How does a binder grip a surface that mixes exposed aromatic rings with charged and polar side chains? Covering the rings buries greasy surface, but polar groups covered along with them lose their water and need new partners. This is the problem posed by the target here, a VOC domain-containing protein, to a nanobody of 113 residues.

Target sequence: MSPAMDTLGARERRIDYIEFASADLEASRAFFAQVFGWQFQAYGPDYLAFNDGRLDGGFYRAAAAPPADTGPLVVLYADDLAPVLEQFAAAGGQIVKPVFGFPGGSRFHFREPGGTTLAVWSERSV

Starting nanobody: QVQLQESGGGLVQPGGSLRLSCAASGTRSGFRNMGWYRQAPGKERELVASIVSIDFTYYAESVEGRFTISRDNVKNTLYLQMNSLKPEDTAMYYCRDVFSNSWGQGTQVTVSS

Residues are numbered sequentially along each chain, not by an antibody scheme. All structures and outcomes are computed, with each effect resting on a model's assessment of the interface rather than on a measurement.

At the start, the nanobody's first binding loop, CDR1, meets target Asp16, Tyr17 and Asp56. CDR2 lies against target Tyr17, Tyr43 and Tyr47, and CDR3 against the strands carrying target Gln39 to Gln41 and Ala49 to Asn51. Each step makes substitutions in the running best, initially this starting nanobody.

## Step 1: CDR1

Would changing serine 29 to tyrosine, arginine 32 to tyrosine and asparagine 33 to leucine be predicted to weaken binding? Yes, greatly.

Binder Ser29 and Arg32 only graze the target, while Asn33 hydrogen-bonds to target Tyr43, which a leucine side chain cannot do. The variant has no reliable modelled placement, however, and the three substitutions cannot be judged separately.

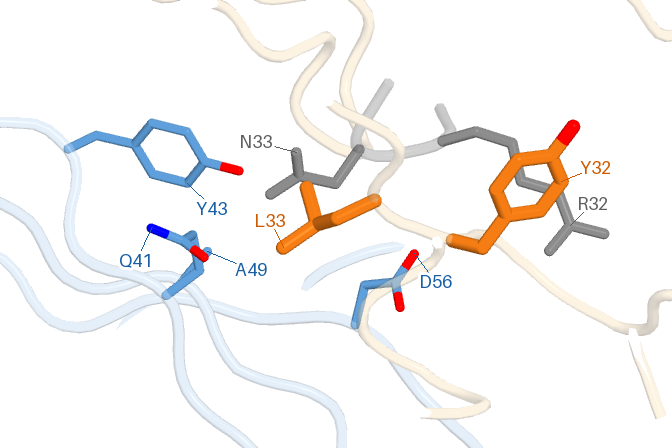
Asparagine 33 to leucine and arginine 32 to tyrosine, with old side chains gray, new ones orange, and target Gln41, Tyr43, Ala49 and Asp56 blue. Each close-up shows one of several predicted models, with close polar atoms joined by dashes; a bond that most other predictions lack is treated as absent in the text.

## Step 2: CDR3

Does phenylalanine 99 to leucine lose or gain predicted affinity? It loses a great deal.

Binder Phe99 rests against target Gln39, Phe40, Gln41, Ala49, Phe50 and Asn51. With leucine, the model finds no convincing complex. Both residues are hydrophobic, so this stretch of sheet probably needs the broad, flat ring.

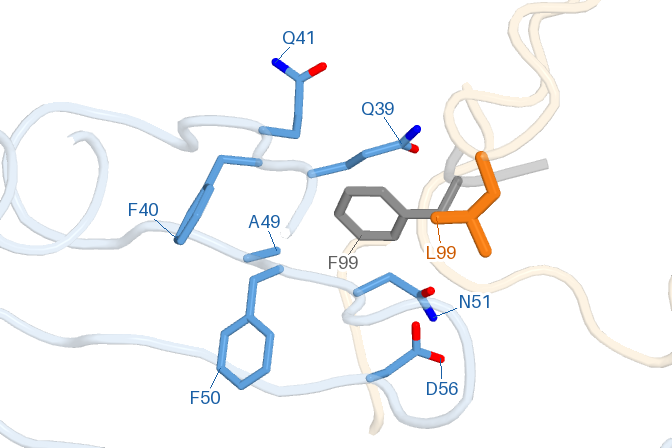
Phenylalanine 99 to leucine, with target Gln39 to Gln41, Ala49 to Asn51 and Asp56.

## Step 3: CDR1 and CDR2

With glycine 30 to alanine, valine 52 to leucine and phenylalanine 56 to tyrosine, is the modelled binding tighter or looser? Looser.

Binder Leu52 still touches target Tyr43 and Tyr47 but lacks valine's backbone hydrogen bond to Tyr17. Positions 30 and 56 lose their faint contacts. The nanobody shifts: its Arg32 gains salt bridges to target Asp16 and Asp56, while its Asn33 and Leu47 leave target Tyr43. The new ion pairs apparently do not repay the lost contacts.

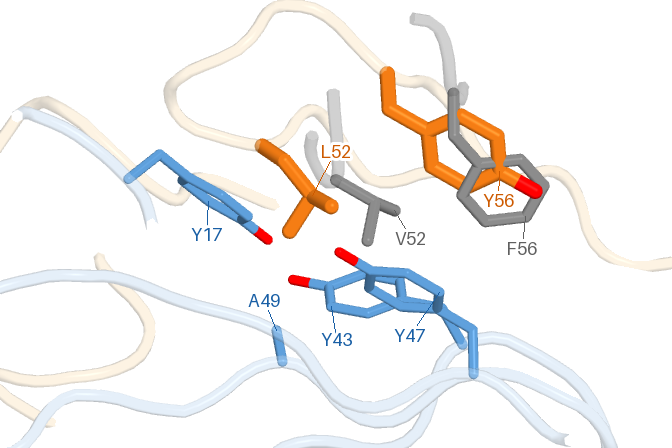
Valine 52 to leucine and phenylalanine 56 to tyrosine, with target Tyr17, Tyr43, Tyr47 and Ala49.

## Step 4: CDR2

Would valine 52 to threonine be expected to bind less well than the running best? Yes, far less well.

Binder Val52 sits against target Tyr43 and Tyr47. Threonine has nearly the same shape but trades a methyl for a hydroxyl, and the variant cannot be placed with confidence. Burying a polar group against those rings is probably costly.

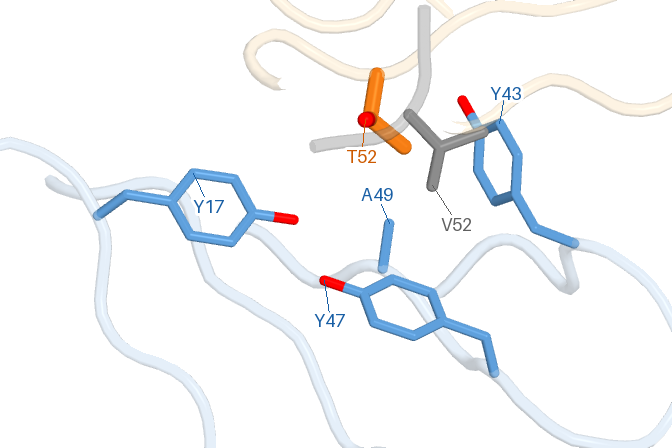
Valine 52 to threonine, with target Tyr17, Tyr43, Tyr47 and Ala49.

## Step 5: CDR1 and CDR2

Do phenylalanine 31 to leucine and isoleucine 54 to proline together lose or gain predicted affinity? They gain, and both are carried forward.

Binder Leu31 gives up phenylalanine's contacts with target Asp16, Tyr17 and Asp56, and binder Val52 loses its backbone hydrogen bond. In exchange, binder Arg32 forms a salt bridge with target Asp16 and leans on Tyr17. Binder Pro54 also reaches that tyrosine, which isoleucine did not. Proline often sits well on aromatic rings, but neither substitution can take the credit alone.

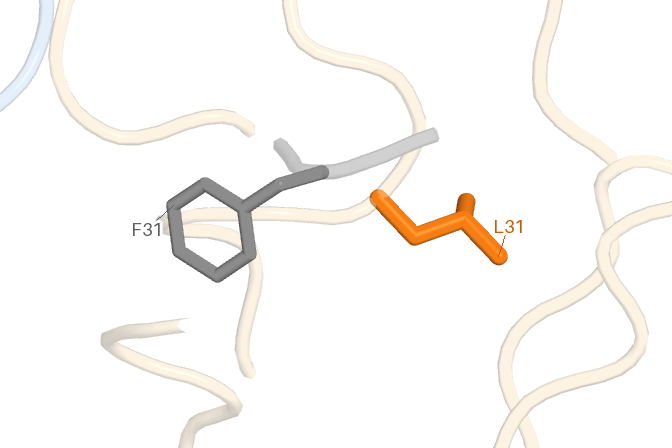
Phenylalanine 31 to leucine, with the old binder laid onto the new pose and no target residue near enough to draw.

## Step 6: CDR2

Is the serine 50 to phenylalanine variant predicted to be a tighter or a looser binder? Much looser.

Binder Ser50 touches target Tyr43 and hydrogen-bonds to it. Phenylalanine removes the hydroxyl and adds considerable bulk, and no dependable complex emerges. There is probably too little room for a ring.

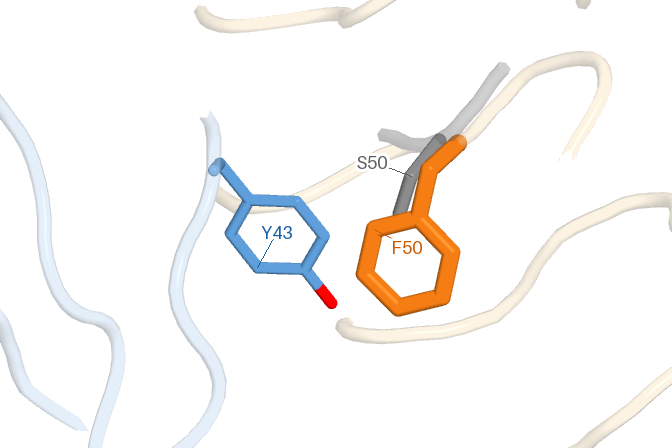
Serine 50 to phenylalanine, with target Tyr43.

## Step 7: CDR2 and CDR3

Would proline 54 to isoleucine with phenylalanine 99 to valine be predicted to bind less well? Yes, by a wide margin.

These substitutions remove the proline from target Tyr17 and the ring from the sheet around target Phe40 and Phe50, leaving the binding mode unresolved. Given step 2, the small valine is the likelier cause, though it is not tested alone.

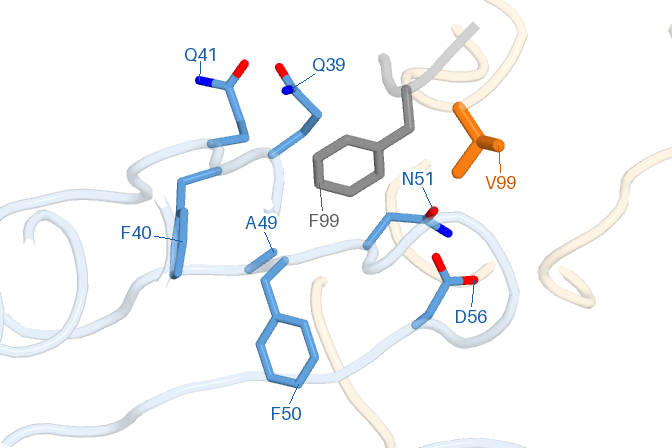
Phenylalanine 99 to valine, with target Gln39 to Gln41, Ala49 to Asn51 and Asp56.

## Step 8: CDR1

Does asparagine 33 to histidine lose or gain computed affinity? It loses affinity.

In the running best, binder Asn33 only brushes target Tyr43, Ala49 and Asp56. Histidine presses against target Tyr17, Ala49 and Asp56, but binder Arg32 loses its packing with target Asp56, and binder Pro54 leaves target Tyr17. The larger residue seems to make its contacts at its neighbors' expense.

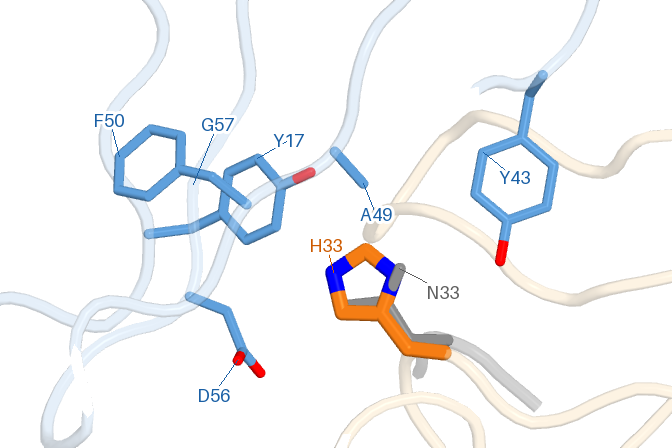
Asparagine 33 to histidine, with target Tyr17, Tyr43, Ala49, Phe50, Asp56 and Gly57.

## Step 9: CDR1

Does asparagine 33 to tryptophan give tighter or looser predicted binding? Far looser.

Tryptophan reaches the same target residues as histidine and adds a hydrogen bond to Asp56. Yet contacts go in all three loops: binder Arg32 with target Asp56, binder Phe56 with target Tyr43, and binder Phe99 with target Gln41. Bulk here appears to wedge the partners apart.

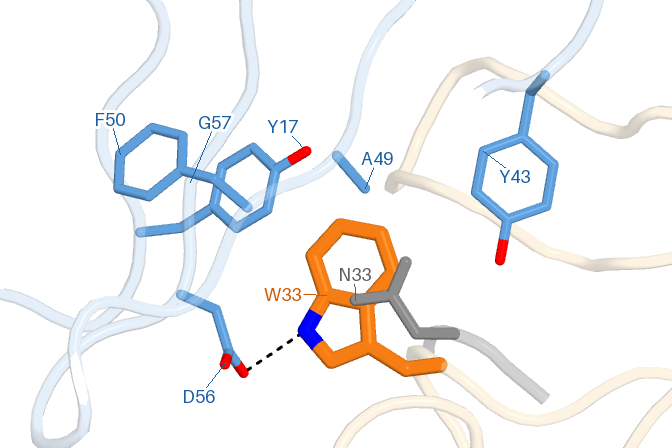
Asparagine 33 to tryptophan, with target Tyr17, Tyr43, Ala49, Phe50, Asp56 and Gly57.

## Step 10: CDR1 and CDR3

Would arginine 28 to leucine with phenylalanine 99 to leucine be expected to weaken binding? Yes, severely.

Binder Arg28 has no lasting hold on the target, whereas Phe99 spans the sheet. The model cannot settle on a complex. This matches step 2, so losing the ring may be explanation enough.

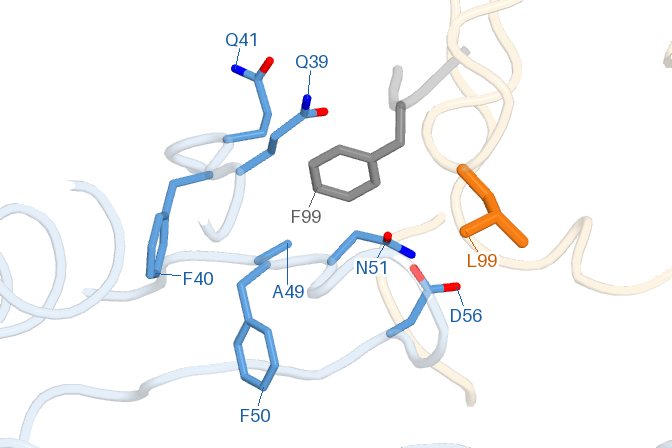
Phenylalanine 99 to leucine, with target Gln39 to Gln41, Ala49 to Asn51 and Asp56.

## Step 11: CDR1

Does leucine 31 to tyrosine lose or gain predicted affinity? It gains, and this variant becomes the running best.

Where leucine made no consistent contact, binder Tyr31 lies against target Asp16, Tyr17 and Asp56. Binder Asn33 gains a backbone hydrogen bond to target Asp56. Covering this patch with a ring seems to outweigh two costs: binder Arg32 loses its salt bridge to target Asp16, and binder Asp55 approaches the similarly negative target Glu19.

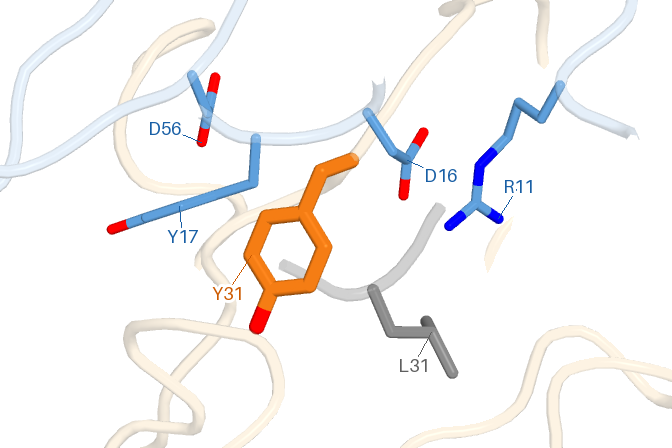
Leucine 31 to tyrosine, with the old binder laid onto the new pose, and target Arg11, Asp16, Tyr17 and Asp56.

## Step 12: CDR2

In this new background, is serine 50 to phenylalanine modelled as tighter or looser? Much looser.

Binder Ser50 now touches target Tyr43 without a hydrogen bond, yet phenylalanine again leaves no credible complex. That points to crowding, more than the missing hydroxyl, as the cause both times.

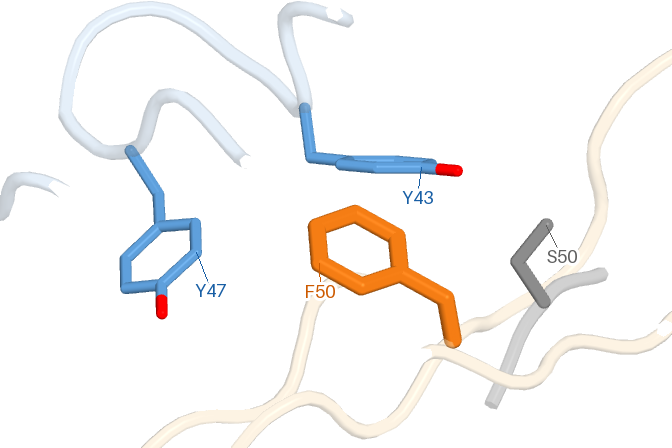
Serine 50 to phenylalanine, with target Tyr43 and Tyr47.

## Step 13: CDR1 and CDR2

Would arginine 32 to tyrosine, methionine 34 to valine and aspartate 55 to threonine be predicted to bind less well? No, better, and all three are kept.

Binder Arg32 only skimmed target Asp56. Tyr32 hydrogen-bonds to target Arg11 and Asp16, lies against Asp16, Tyr17 and Asp56, and makes a backbone hydrogen bond with Asp56. Binder Tyr31 moves over to target Arg11, and binder Ser50 and Val52 regain their hydrogen bonds. Thr55 removes the negative charge near target Glu19, while position 34 stays out of contact.

The shares of the gain are not separated here. Tyr32 also appeared in step 1, so a poor combination need not condemn each of its parts.

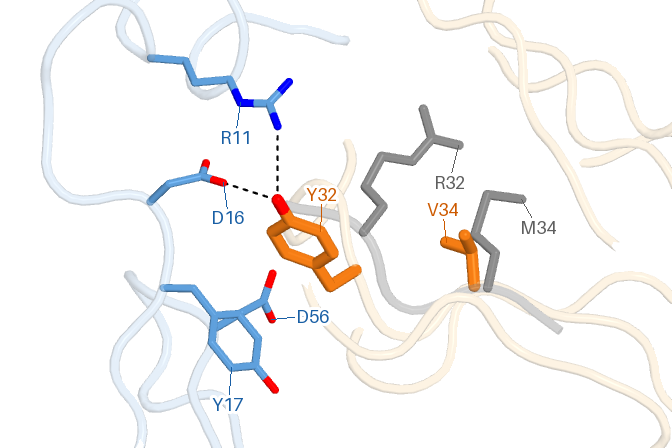
Arginine 32 to tyrosine and methionine 34 to valine, with target Arg11, Asp16, Tyr17 and Asp56.

## Step 14: CDR2 and CDR3

Do proline 54 to serine and phenylalanine 99 to glutamine lose or gain expected affinity? They lose heavily.

Polar side chains replace the proline on target Tyr17 and the ring on the target's sheet, and the model gives no trustworthy arrangement. Glutamine probably cannot supply the flat surface, though serine may share the blame.

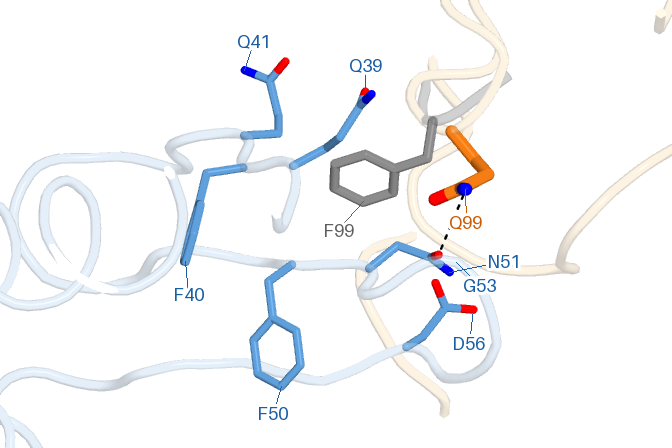
Phenylalanine 99 to glutamine, with target Gln39 to Gln41, Phe50, Asn51, Gly53 and Asp56.

## Step 15: CDR1 and CDR2

With tyrosine 32 to histidine and valine 52 to alanine, is predicted binding tighter or looser? Far looser.

Binder His32 still hydrogen-bonds to target Asp16 and touches Tyr17 and Asp56, but loses the hydrogen bonds with Arg11 and Asp56. Binder Ala52 keeps target Tyr43 but loses Tyr47 and the backbone bond to Tyr17. Both smaller residues seem to underfill their sites.

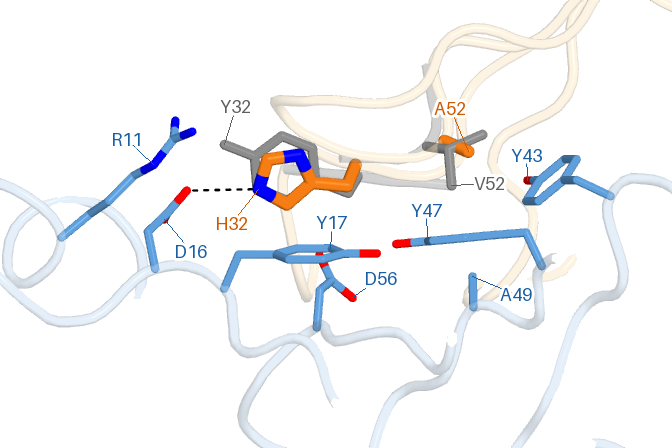
Tyrosine 32 to histidine and valine 52 to alanine, with target Arg11, Asp16, Tyr17, Tyr43, Tyr47, Ala49 and Asp56.

## Step 16: CDR1

Would tyrosine 32 to arginine be predicted to bind less well than the running best? Yes, less well.

Tyrosine's network shrinks to a glancing contact with target Asp56. Binder Tyr31 swings back to target Tyr17 and Asp56, and binder Val52 loses its backbone hydrogen bond. This lone substitution shows that Tyr32 itself contributes. Arginine might seem suited to two aspartates, but nearby target Arg11 may favor a neutral ring whose hydroxyl can both donate and accept hydrogen bonds.

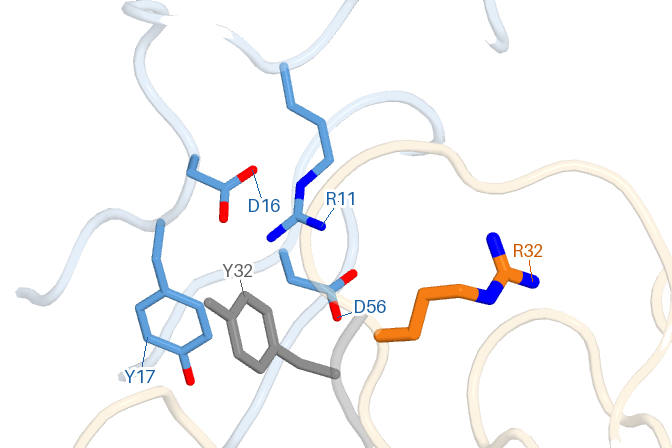
Tyrosine 32 to arginine, with target Arg11, Asp16, Tyr17 and Asp56.

## What this target wants

The best design overall comes from step 13 and carries Tyr31, Tyr32, Val34, Pro54 and Thr55. It is predicted to bind far better than the start, with a confidently modelled interface.

Final nanobody: QVQLQESGGGLVQPGGSLRLSCAASGTRSGYYNVGWYRQAPGKERELVASIVSPTFTYYAESVEGRFTISRDNVKNTLYLQMNSLKPEDTAMYYCRDVFSNSWGQGTQVTVSS

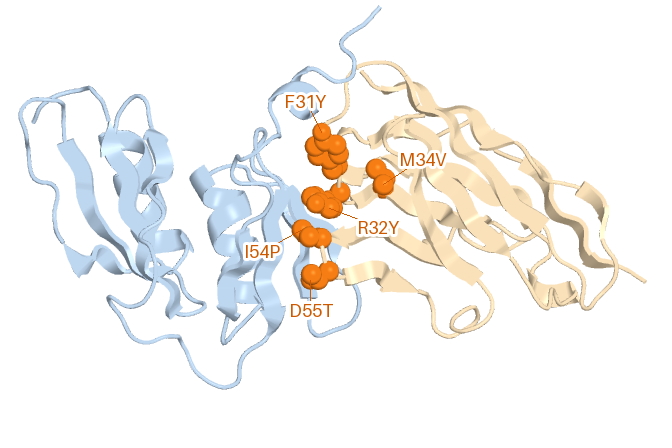
The final complex, with the target pale blue, the binder pale orange and side chains that differ from the start as orange spheres.

The predictions favor three areas of contact. On the target's sheet around Phe40 and Phe50, they favor phenylalanine at binder position 99, since every variant lacking it fares far worse. At the charged patch of target Arg11, Asp16 and Asp56, they favor tyrosine at binder position 32, with Tyr31 alongside, against target Leu8 and Arg11.

Around target Tyr17, Tyr43 and Tyr47, they favor a close fit: a compact nonpolar valine at binder position 52, and small polar residues at 33 and 50. Binder Leu47, Phe56 and Tyr58 complete the cover of target Tyr43. Binder Pro54 on target Tyr17 and a neutral residue at position 55, near target Glu19, look helpful, but neither is tested alone.

The predictions argue against bulk at positions 33 and 50, a hydroxyl at 52, and losing the ring at 99. They also suggest that a new contact or salt bridge is worth little if it unseats those already in place.